# Shaping a helical minibinder against an ArsR/SmtB family regulator

The target is a metalloregulator ArsR/SmtB family transcription factor from Nicoliella spurrieriana: MLSNINRLKILYLLDGQALSVNQIAEAIQLEQSAVSHQLKILRDFQLVNVNQVGKNKEYQVDDPHIFDIINEAVEHSDHVMRGVEHGK

The starting design is a three-helix minibinder: SNKEEIKKAIIEALDEAEEAAKENGIDKSEDVLAIPLAAALAFIRKMKKKGASREEIEEVFEIADEVIEEREAEQ

The two are predicted to dock like this:
């Protein structure tokens, strides 16, 4: 099953940049129709957004409140591992 | 050896993310995958910041996919 791994690859590729369907398809070696389908799912999840740039649509990771909450939660274990004992 | 530690860390990250989402009222939709996907991305970003190689990132993609599919199957 390729759906979740391809979604993760798309999200990773779009982290910090905006790309068209064609650019994404080339980067992860999928057909444009498959990429377009995954982007629709990710957009419905509000994980990506789309903007019109000239004649093309460009996609990027959405920066909603959910990402702020999730990033803080994921950093929790790393913070604990570093030892919170910085004396004082 | 590394795979088991990575998988355990991913599971922990997803669990932490789901609890945080519930505490903030972001749950109980049919979008069961949005939070796991966001958490997996956050974990991958952390691995990248720590200098993970391209091969390690590819392994993380595969492990994260496996964990998310397992959680879906538990429904």
């Amino acid at each position: 099953m390729l759906s979740n791994i391809n979604r993760l690859k798309i999200l990773y590729l779009l982290d910090g940049q905006a790309l068209s369907v064609n650019q994404i398809a080339e980067a992860i070696q999928l057909e444009q129709s498959a990429v377009s389908h995954q982007l629709k799912i990710l957009r419905d999840f509000q994980l990506v957004n789309v903007n019109q740039v000239g004649k093309n649509k460009e996609y990027q990771v959405d920066d909603p409140h959910i990402f702020d909450i999730i990033n803080e939660a994921v950093e929790h274990s790393d913070h604990v591992m570093r030892g919170v004992e910085h004396g004082k | 050896s590394n795979k088991e530690e990575i998988k355990k860390a991913i599971i922990e990250a997803l669990d932490e993310a789901e609890e945080a989402a519930k505490e903030n009222g972001i749950d109980k939709s049919e979008d069961v995958l949005a939070i796991p996907l966001a958490a997996a991305l956050a974990f991958i970003r952390k691995m990248k910041k720590k200098g993970a190689s391209r091969e390690e990132i590819e392994e993380v993609f595969e492990i994260a996919d496996e964990v998310i599919e397992e959680r879906e199957a538990e429904q």

The site is a largely helical, hydrophobic surface that includes the target's Leu8, Tyr12, Phe45, Phe67, Ile70 and Val74, bordered by charged residues such as Asp15 and Asp78. The binder lays helix 2 across it, flanked by helices 1 and 3.

All structures here are computed, and every gain or loss in binding is a model's estimate from the predicted interface, with nothing measured. Each mutant alters the binder and is compared with the working design, the best obtained up to that point.

## The target's Phe45 patch and its surroundings

The first mutant changes Ala34 to Gln and Lys48 to Val, residues that rest against the target's Phe45 and Tyr12 respectively. It ranks far worse. The model finds no reliable placement for the binder, so contacts cannot show which change is responsible.

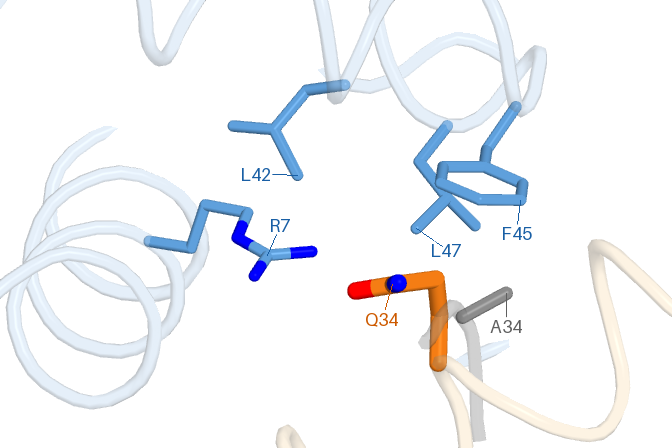
Ala34 to Gln near the target's Phe45 and Leu47, with the old side chain gray, the new one orange and target residues blue. Each close-up shows one of several predicted models, with close polar atoms joined by dashes; the text counts only contacts that most of the models share.

Next, Ala34 to Val is paired with Leu37 to Val. Both original residues touch the target's Phe45, and Leu37 also reaches Arg7, Leu8 and Leu47. The result is a predicted loss. Val34 adds the target's Leu47, but Val37 keeps only Arg7 and Leu8, suggesting that valine is too short to span this hydrophobic patch.

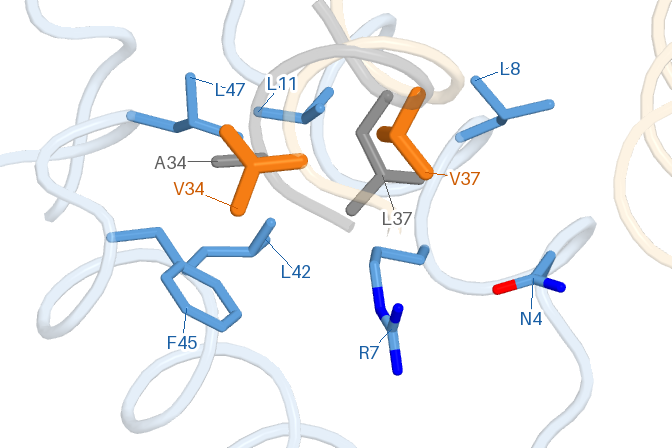
Leu37 to Val and Ala34 to Val among the target's Arg7, Leu8, Phe45 and Leu47.

Ile26 to Leu alters a loop residue on the target's Ile66, while Ile57 to Trp alters a helix 3 residue on its Tyr12. This mutant ranks worse. Both contacts survive, but helix 2 loses packing against the target's Leu8 and Leu11, perhaps because the bulky tryptophan shifts the binder.

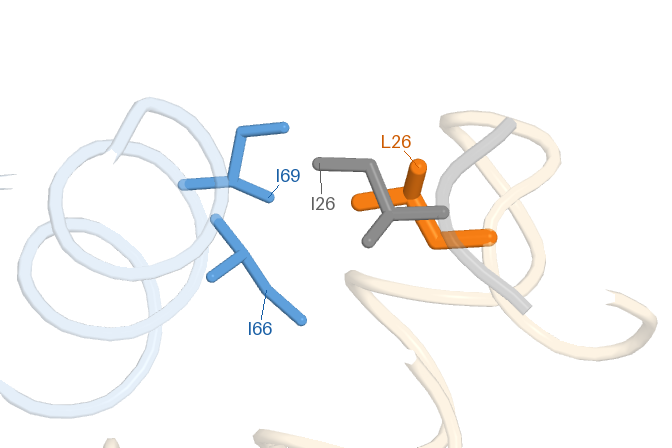
Ile26 to Leu beside the target's Ile66 and Ile69.

Ala9 to Ser and Leu33 to Glu follow. Ala9 has no regular partner, and Leu33 lies on the target's Phe45. By the model, this mutant is more likely to bind, and it becomes the working design. Ser9 hydrogen bonds to the backbone of the target's His79, Glu33 retains Phe45, and the binder's Arg45 gains a salt bridge to the target's Asp63. Polar groups may suit these edge positions, though neither change can be credited alone.

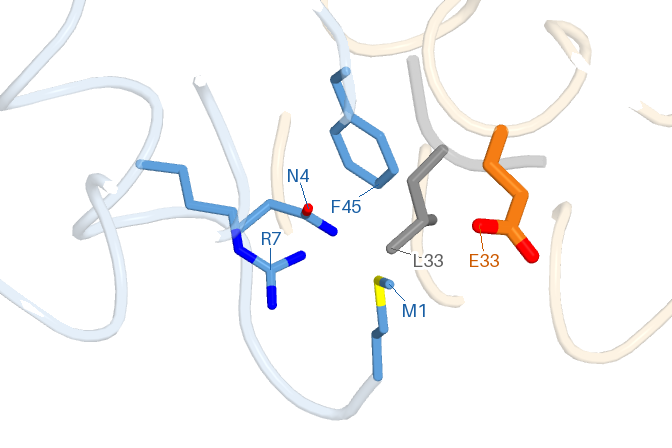
Leu33 to Glu near the target's Arg7 and Phe45.

The next mutant changes Ala17 to Tyr, where helix 1 meets the target's Ile70, and Arg54 to Tyr, against its Tyr12. The predicted loss is large. Tyr54 keeps that partner and Tyr17 adds the target's Ala73 and Val74, but the binder's Ile26 leaves the target's Ile70. A ring at position 17 may wedge the helices apart despite its extra contacts.

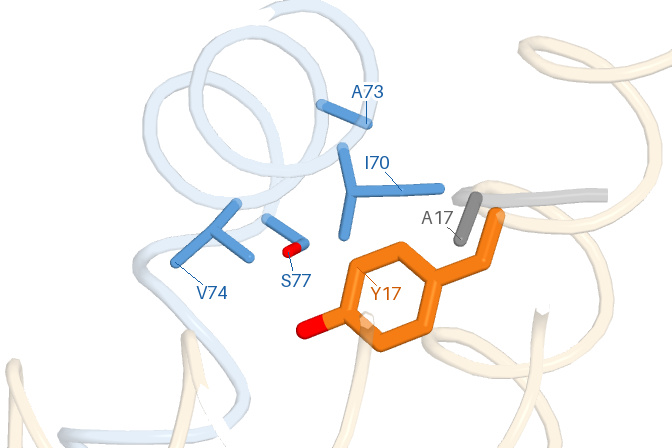
Ala17 to Tyr facing the target's Ile70, Ala73 and Val74.

Ala34, now touching the target's Phe45 and Phe67, is changed to Leu, along with Val60 to Ile at a position with no consistent target contact. The mutant is less likely to bind, by the model. Ile60 remains off the interface, while Leu34 trades the target's Phe67 for Leu47, and the binder's Leu37 loses Phe45. The larger residue plausibly crowds its neighbor.

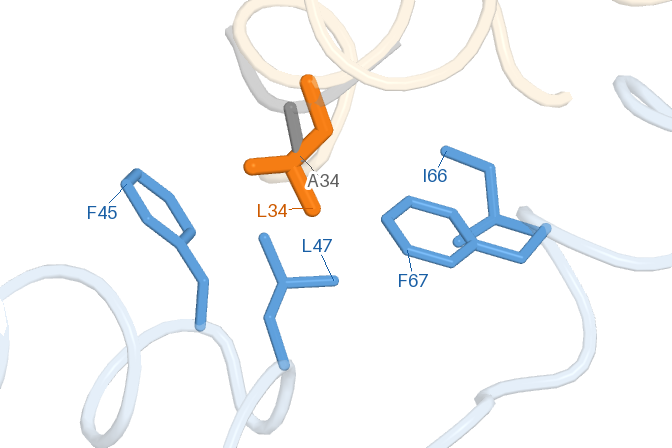
Ala34 to Leu among the target's Phe45, Leu47 and Phe67.

## Helix 2 along the target's Tyr12, Asp15 and Val74

Ser9 to Thr is combined with Lys48 to Ile. Ser9 bonds to the backbone of the target's His79, while Lys48 lies along its Tyr12 and pairs with Asp15. The mutant ranks far worse, with no dependable model of the complex. This is the second such result with a β-branched residue at 48, which may suit a helix and a charged rim poorly, but the threonine could also contribute.

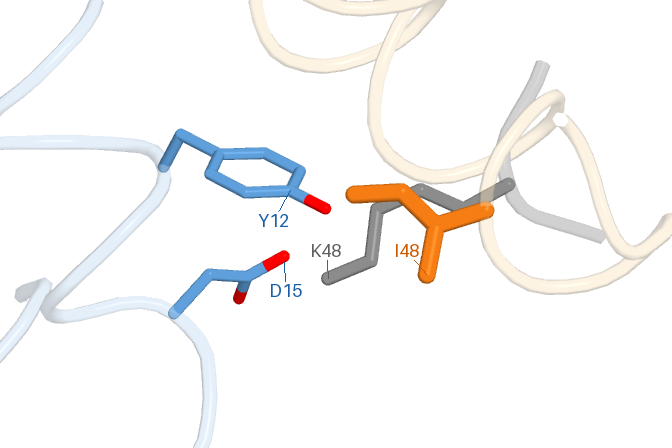
Lys48 to Ile, overlaid on the working design's pose, beside the target's Tyr12 and Asp15.

Ala40 to Ser and Phe43 to Leu alter residues that contact the target's Leu8 and Val80 respectively. A large predicted loss follows. Ser40 stays against the target's Leu8, and Leu43 meets Val74 instead. A hydroxyl in hydrophobic surroundings could be costly, as could the removal of an aromatic ring that may support the binder's fold.

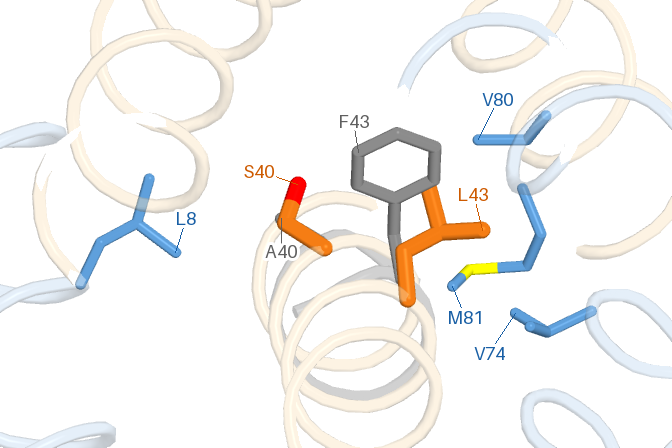
Phe43 to Leu and Ala40 to Ser with the target's Leu8, Val74 and Val80.

Ile6 to Val, at a position without a stable partner, accompanies Arg45 to Gln. The arginine forms salt bridges to the target's Asp15 and Asp63. This mutant ranks worse. Val6 finds no steady contact, and Gln45 makes only a hydrogen bond to the target's Asp15, probably a poor substitute for a positive charge between two carboxylates.

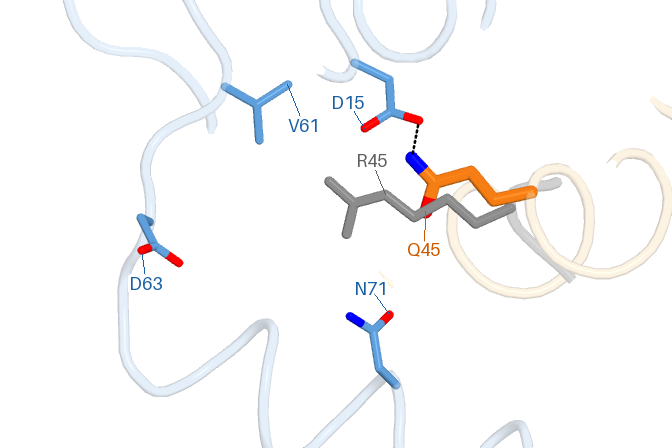
Arg45 to Gln near the target's Asp15 and Asp63.

Ser9 to Thr returns, now with Lys46 to Thr. Ser9 bonds to the target's His79, and Lys46 to the backbone of its Val74, Glu75 and Ser77 while also touching Val80. By the model, binding is much less likely. All these hydrogen bonds vanish, leaving Thr9 on the target's Val80 and Thr46 on its Met81. Lysine probably caps exposed carbonyls at the end of the target helix, which threonine cannot reach.

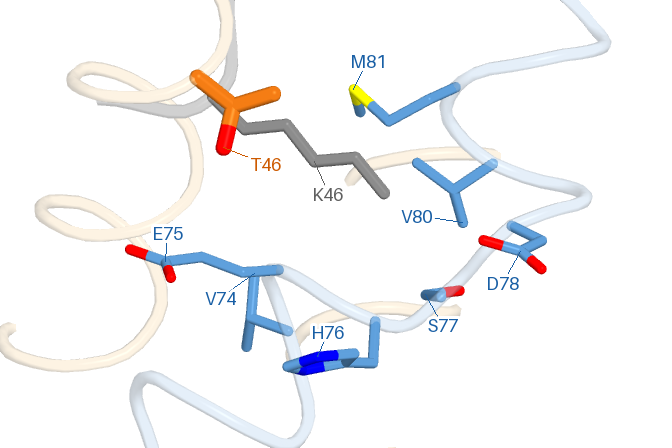
Lys46 to Thr near the target's Val74, Glu75, Ser77 and Met81.

Lys48 to Trp and Ile57 to Met change two residues on the target's Tyr12, with Lys48 also bridging to its Asp15. The pair ranks far worse. Met57 keeps the tyrosine contact, but Trp48 only grazes the ring, and the binder's Arg45 loses its bridge to the target's Asp63. A slender, flexible chain appears to fit position 48 better than a broad ring.

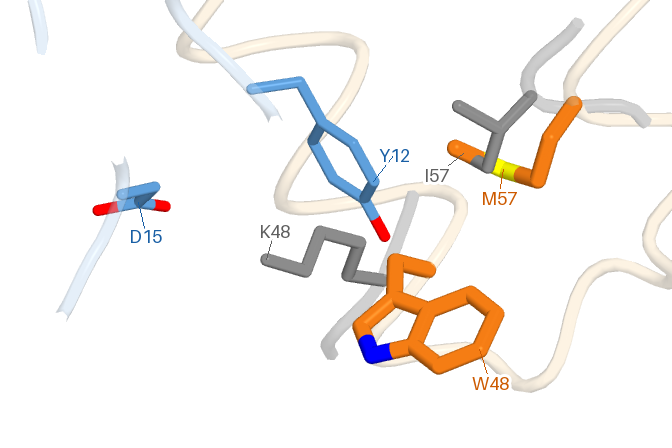
Lys48 to Trp and Ile57 to Met around the target's Tyr12 and Asp15.

Arg45 to Tyr replaces the partner of the target's Asp15 and Asp63, and Ile68 to Glu replaces a residue resting on its Asn4. The model predicts a large loss and cannot place the binder with confidence. Losing the arginine's salt bridges is a plausible cause, although the added acid may matter too.

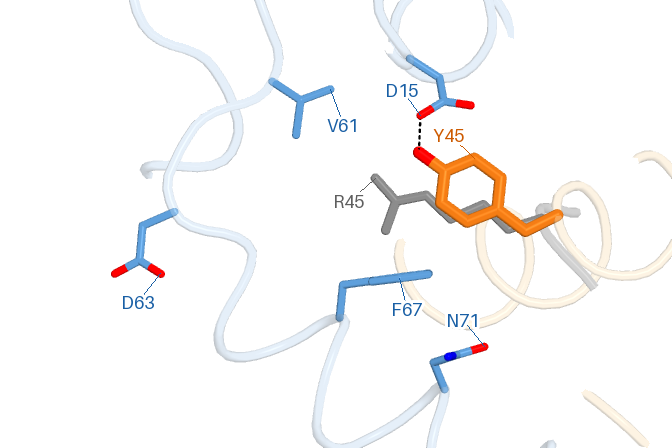
Arg45 to Tyr near the target's Asp15, Asp63 and Phe67.

Arg45 to Asn and Lys48 to Ser then alter both residues that pair with the target's Asp15, which also contact its Asp63 and Tyr12 respectively. The mutant ranks worse. Asn45 hydrogen bonds to the target's Asp15 and Ser48 to its Tyr12, and both lie against that ring. Neutral polar groups seem to replace the charged interactions only in part.

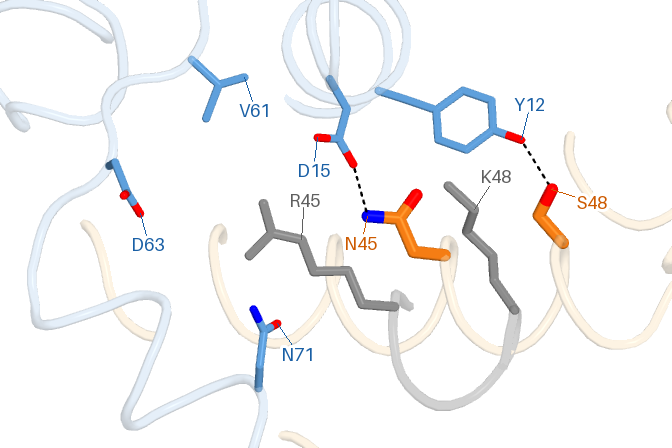
Arg45 to Asn and Lys48 to Ser near the target's Tyr12, Asp15 and Asp63.

## Helix 1 and the length of helix 2

Glu16, which just brushes the target's Ala73, is changed to Arg, and Ala34, on its Phe45 and Phe67, to Asp. This mutant is far less likely to bind, by the model. Arg16 reaches the target's His76 and Ser77, while Asp34 keeps only Phe45 and the binder's Leu37 loses that ring. A carboxylate in the hydrophobic patch is the likelier liability.

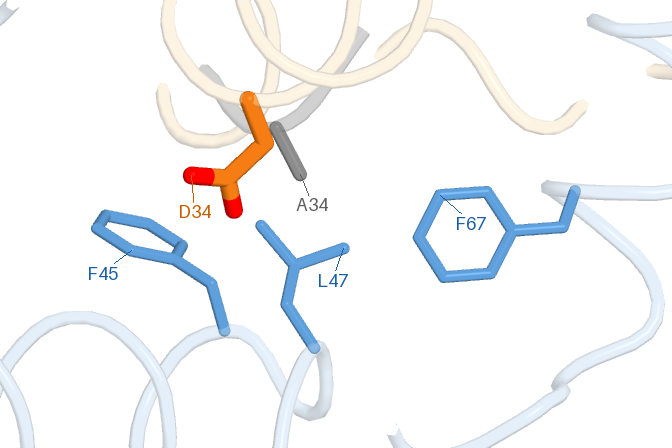
Ala34 to Asp among the target's Phe45, Leu47 and Phe67.

Glu16 to Ala revisits that marginal contact with the target's Ala73, together with Ile44 to Leu against its Tyr12. The outcome is a predicted gain, and both changes enter the working design. Ala16 settles against the target's Ala73 and Leu44 keeps Tyr12. Closer packing or the stronger helix preference of both new residues could explain it. The binder's Lys48 loses its bridge to the target's Asp15, so that bridge appears dispensable.

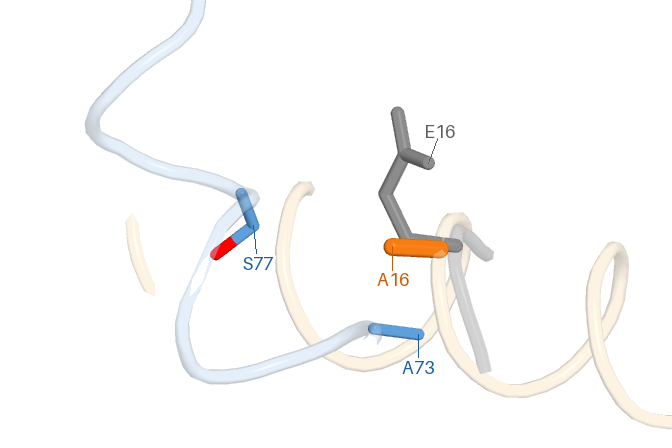
Glu16 to Ala beside the target's Ala73 and Ser77.

Ala34 to Lys is tried with Lys50 to Glu. Ala34 now sits on the target's Phe45 and Leu47, and Lys50 scarcely meets its Asp78. The mutant ranks worse. Lys34 adds the target's Ile66 and a hydrogen bond to the Phe45 backbone, yet the binder's Leu37 again loses that ring. Glu50 lies near the like charge of the target's Asp78, so crowding and repulsion are both possible causes.

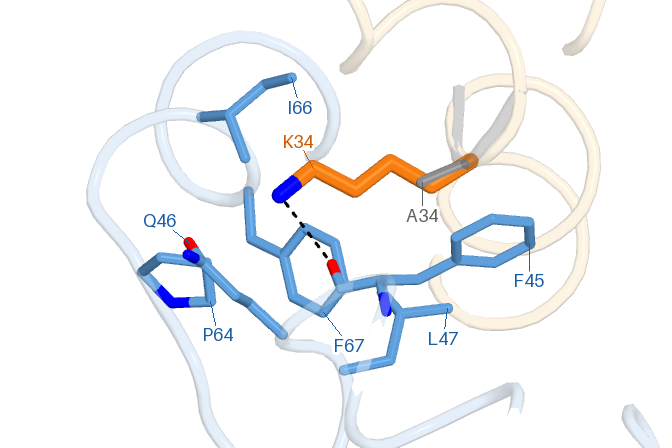
Ala34 to Lys among the target's Phe45, Leu47 and Ile66.

Lys50 to Glu recurs at the same faint contact, paired with Ala38 to Gln against the target's Phe67. The ranking is essentially unchanged, and the working design is retained. Gln38 extends to the target's Leu47 and Ile70, while Glu50 rests on its Met81. Unless the two changes offset each other, Glu50 is tolerable, which points to Lys34 as the source of the preceding loss.

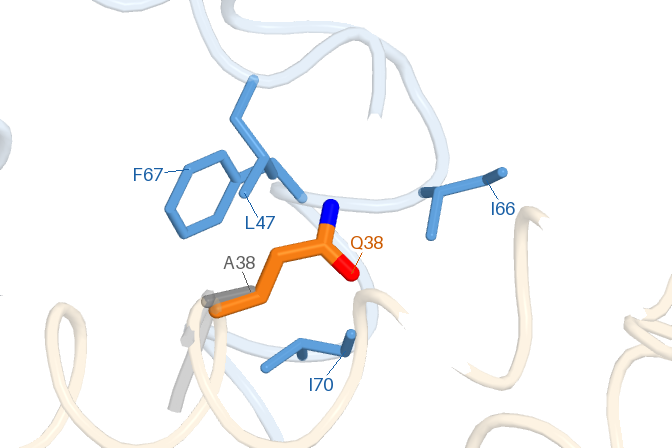
Ala38 to Gln among the target's Leu47, Phe67 and Ile70.

Ser9 to Ala and Leu14 to Ala change two residues without persistent target contacts in this working design. The predicted loss is large. Neither alanine gains a partner, and both the binder's Ala13 and the hydrogen bond from its Lys46 disengage from the target's Val74. Direct contacts at the changed positions do not explain this, but Leu14 may brace the binder's own core.

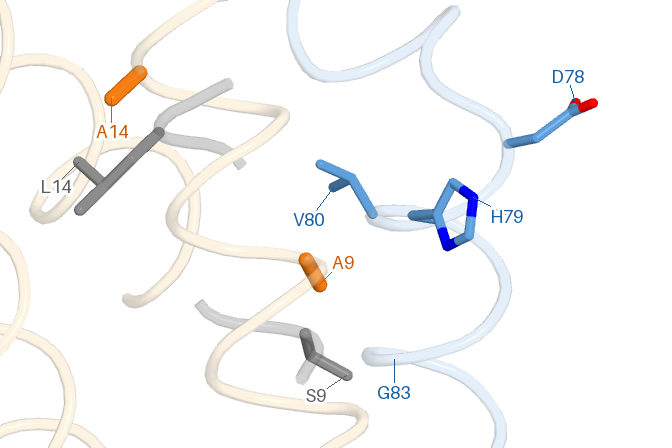
Ser9 to Ala and Leu14 to Ala, shown with the target's His79 and Val80.

## The interface as a whole

The best design carries Ala9 to Ser, Glu16 to Ala, Leu33 to Glu and Ile44 to Leu. It ranks far better than the start, and its predicted interface is confident.

Its sequence is: SNKEEIKKSIIEALDAAEEAAKENGIDKSEDVEAIPLAAALAFLRKMKKKGASREEIEEVFEIADEVIEEREAEQ

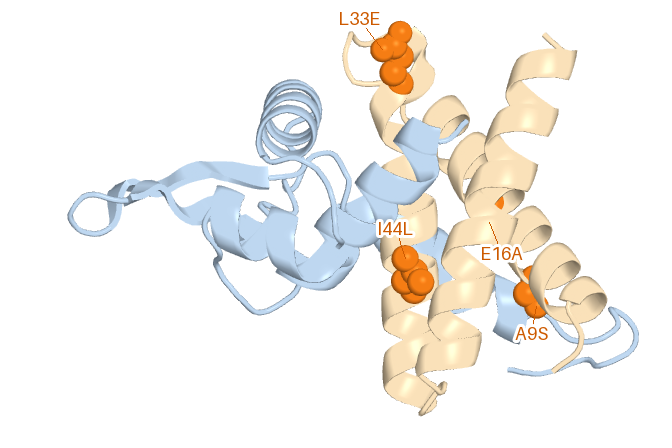
The final complex, with the target pale blue, the binder pale orange and side chains that differ from the start as orange spheres.

The predictions favor a hydrophobic center on helix 2, although paired changes make every single-position preference an inference. The binder's Leu37 spans the target's Leu8, Phe45 and Leu47, its Leu41 covers Leu11 and Val61, and its Leu44, Ile57 and Phe61 gather around Tyr12. Alanine is favored at the close approaches, binder positions 16, 17, 34 and 40, whereas position 38 appears to have room for glutamine and edge positions 9 and 33 accept serine and glutamate.

At the rim, the model prefers long, basic side chains on the binder: Arg45 between the target's Asp15 and Asp63, Lys46 at its Val74 backbone and Asp78, and Lys48 along its Tyr12. The predictions argue against enlarging or charging the binder's Ala34, shortening Leu37, neutralizing Arg45 or Lys46, placing branched or aromatic residues at 48, and trimming possible core residues such as Leu14 and Phe43.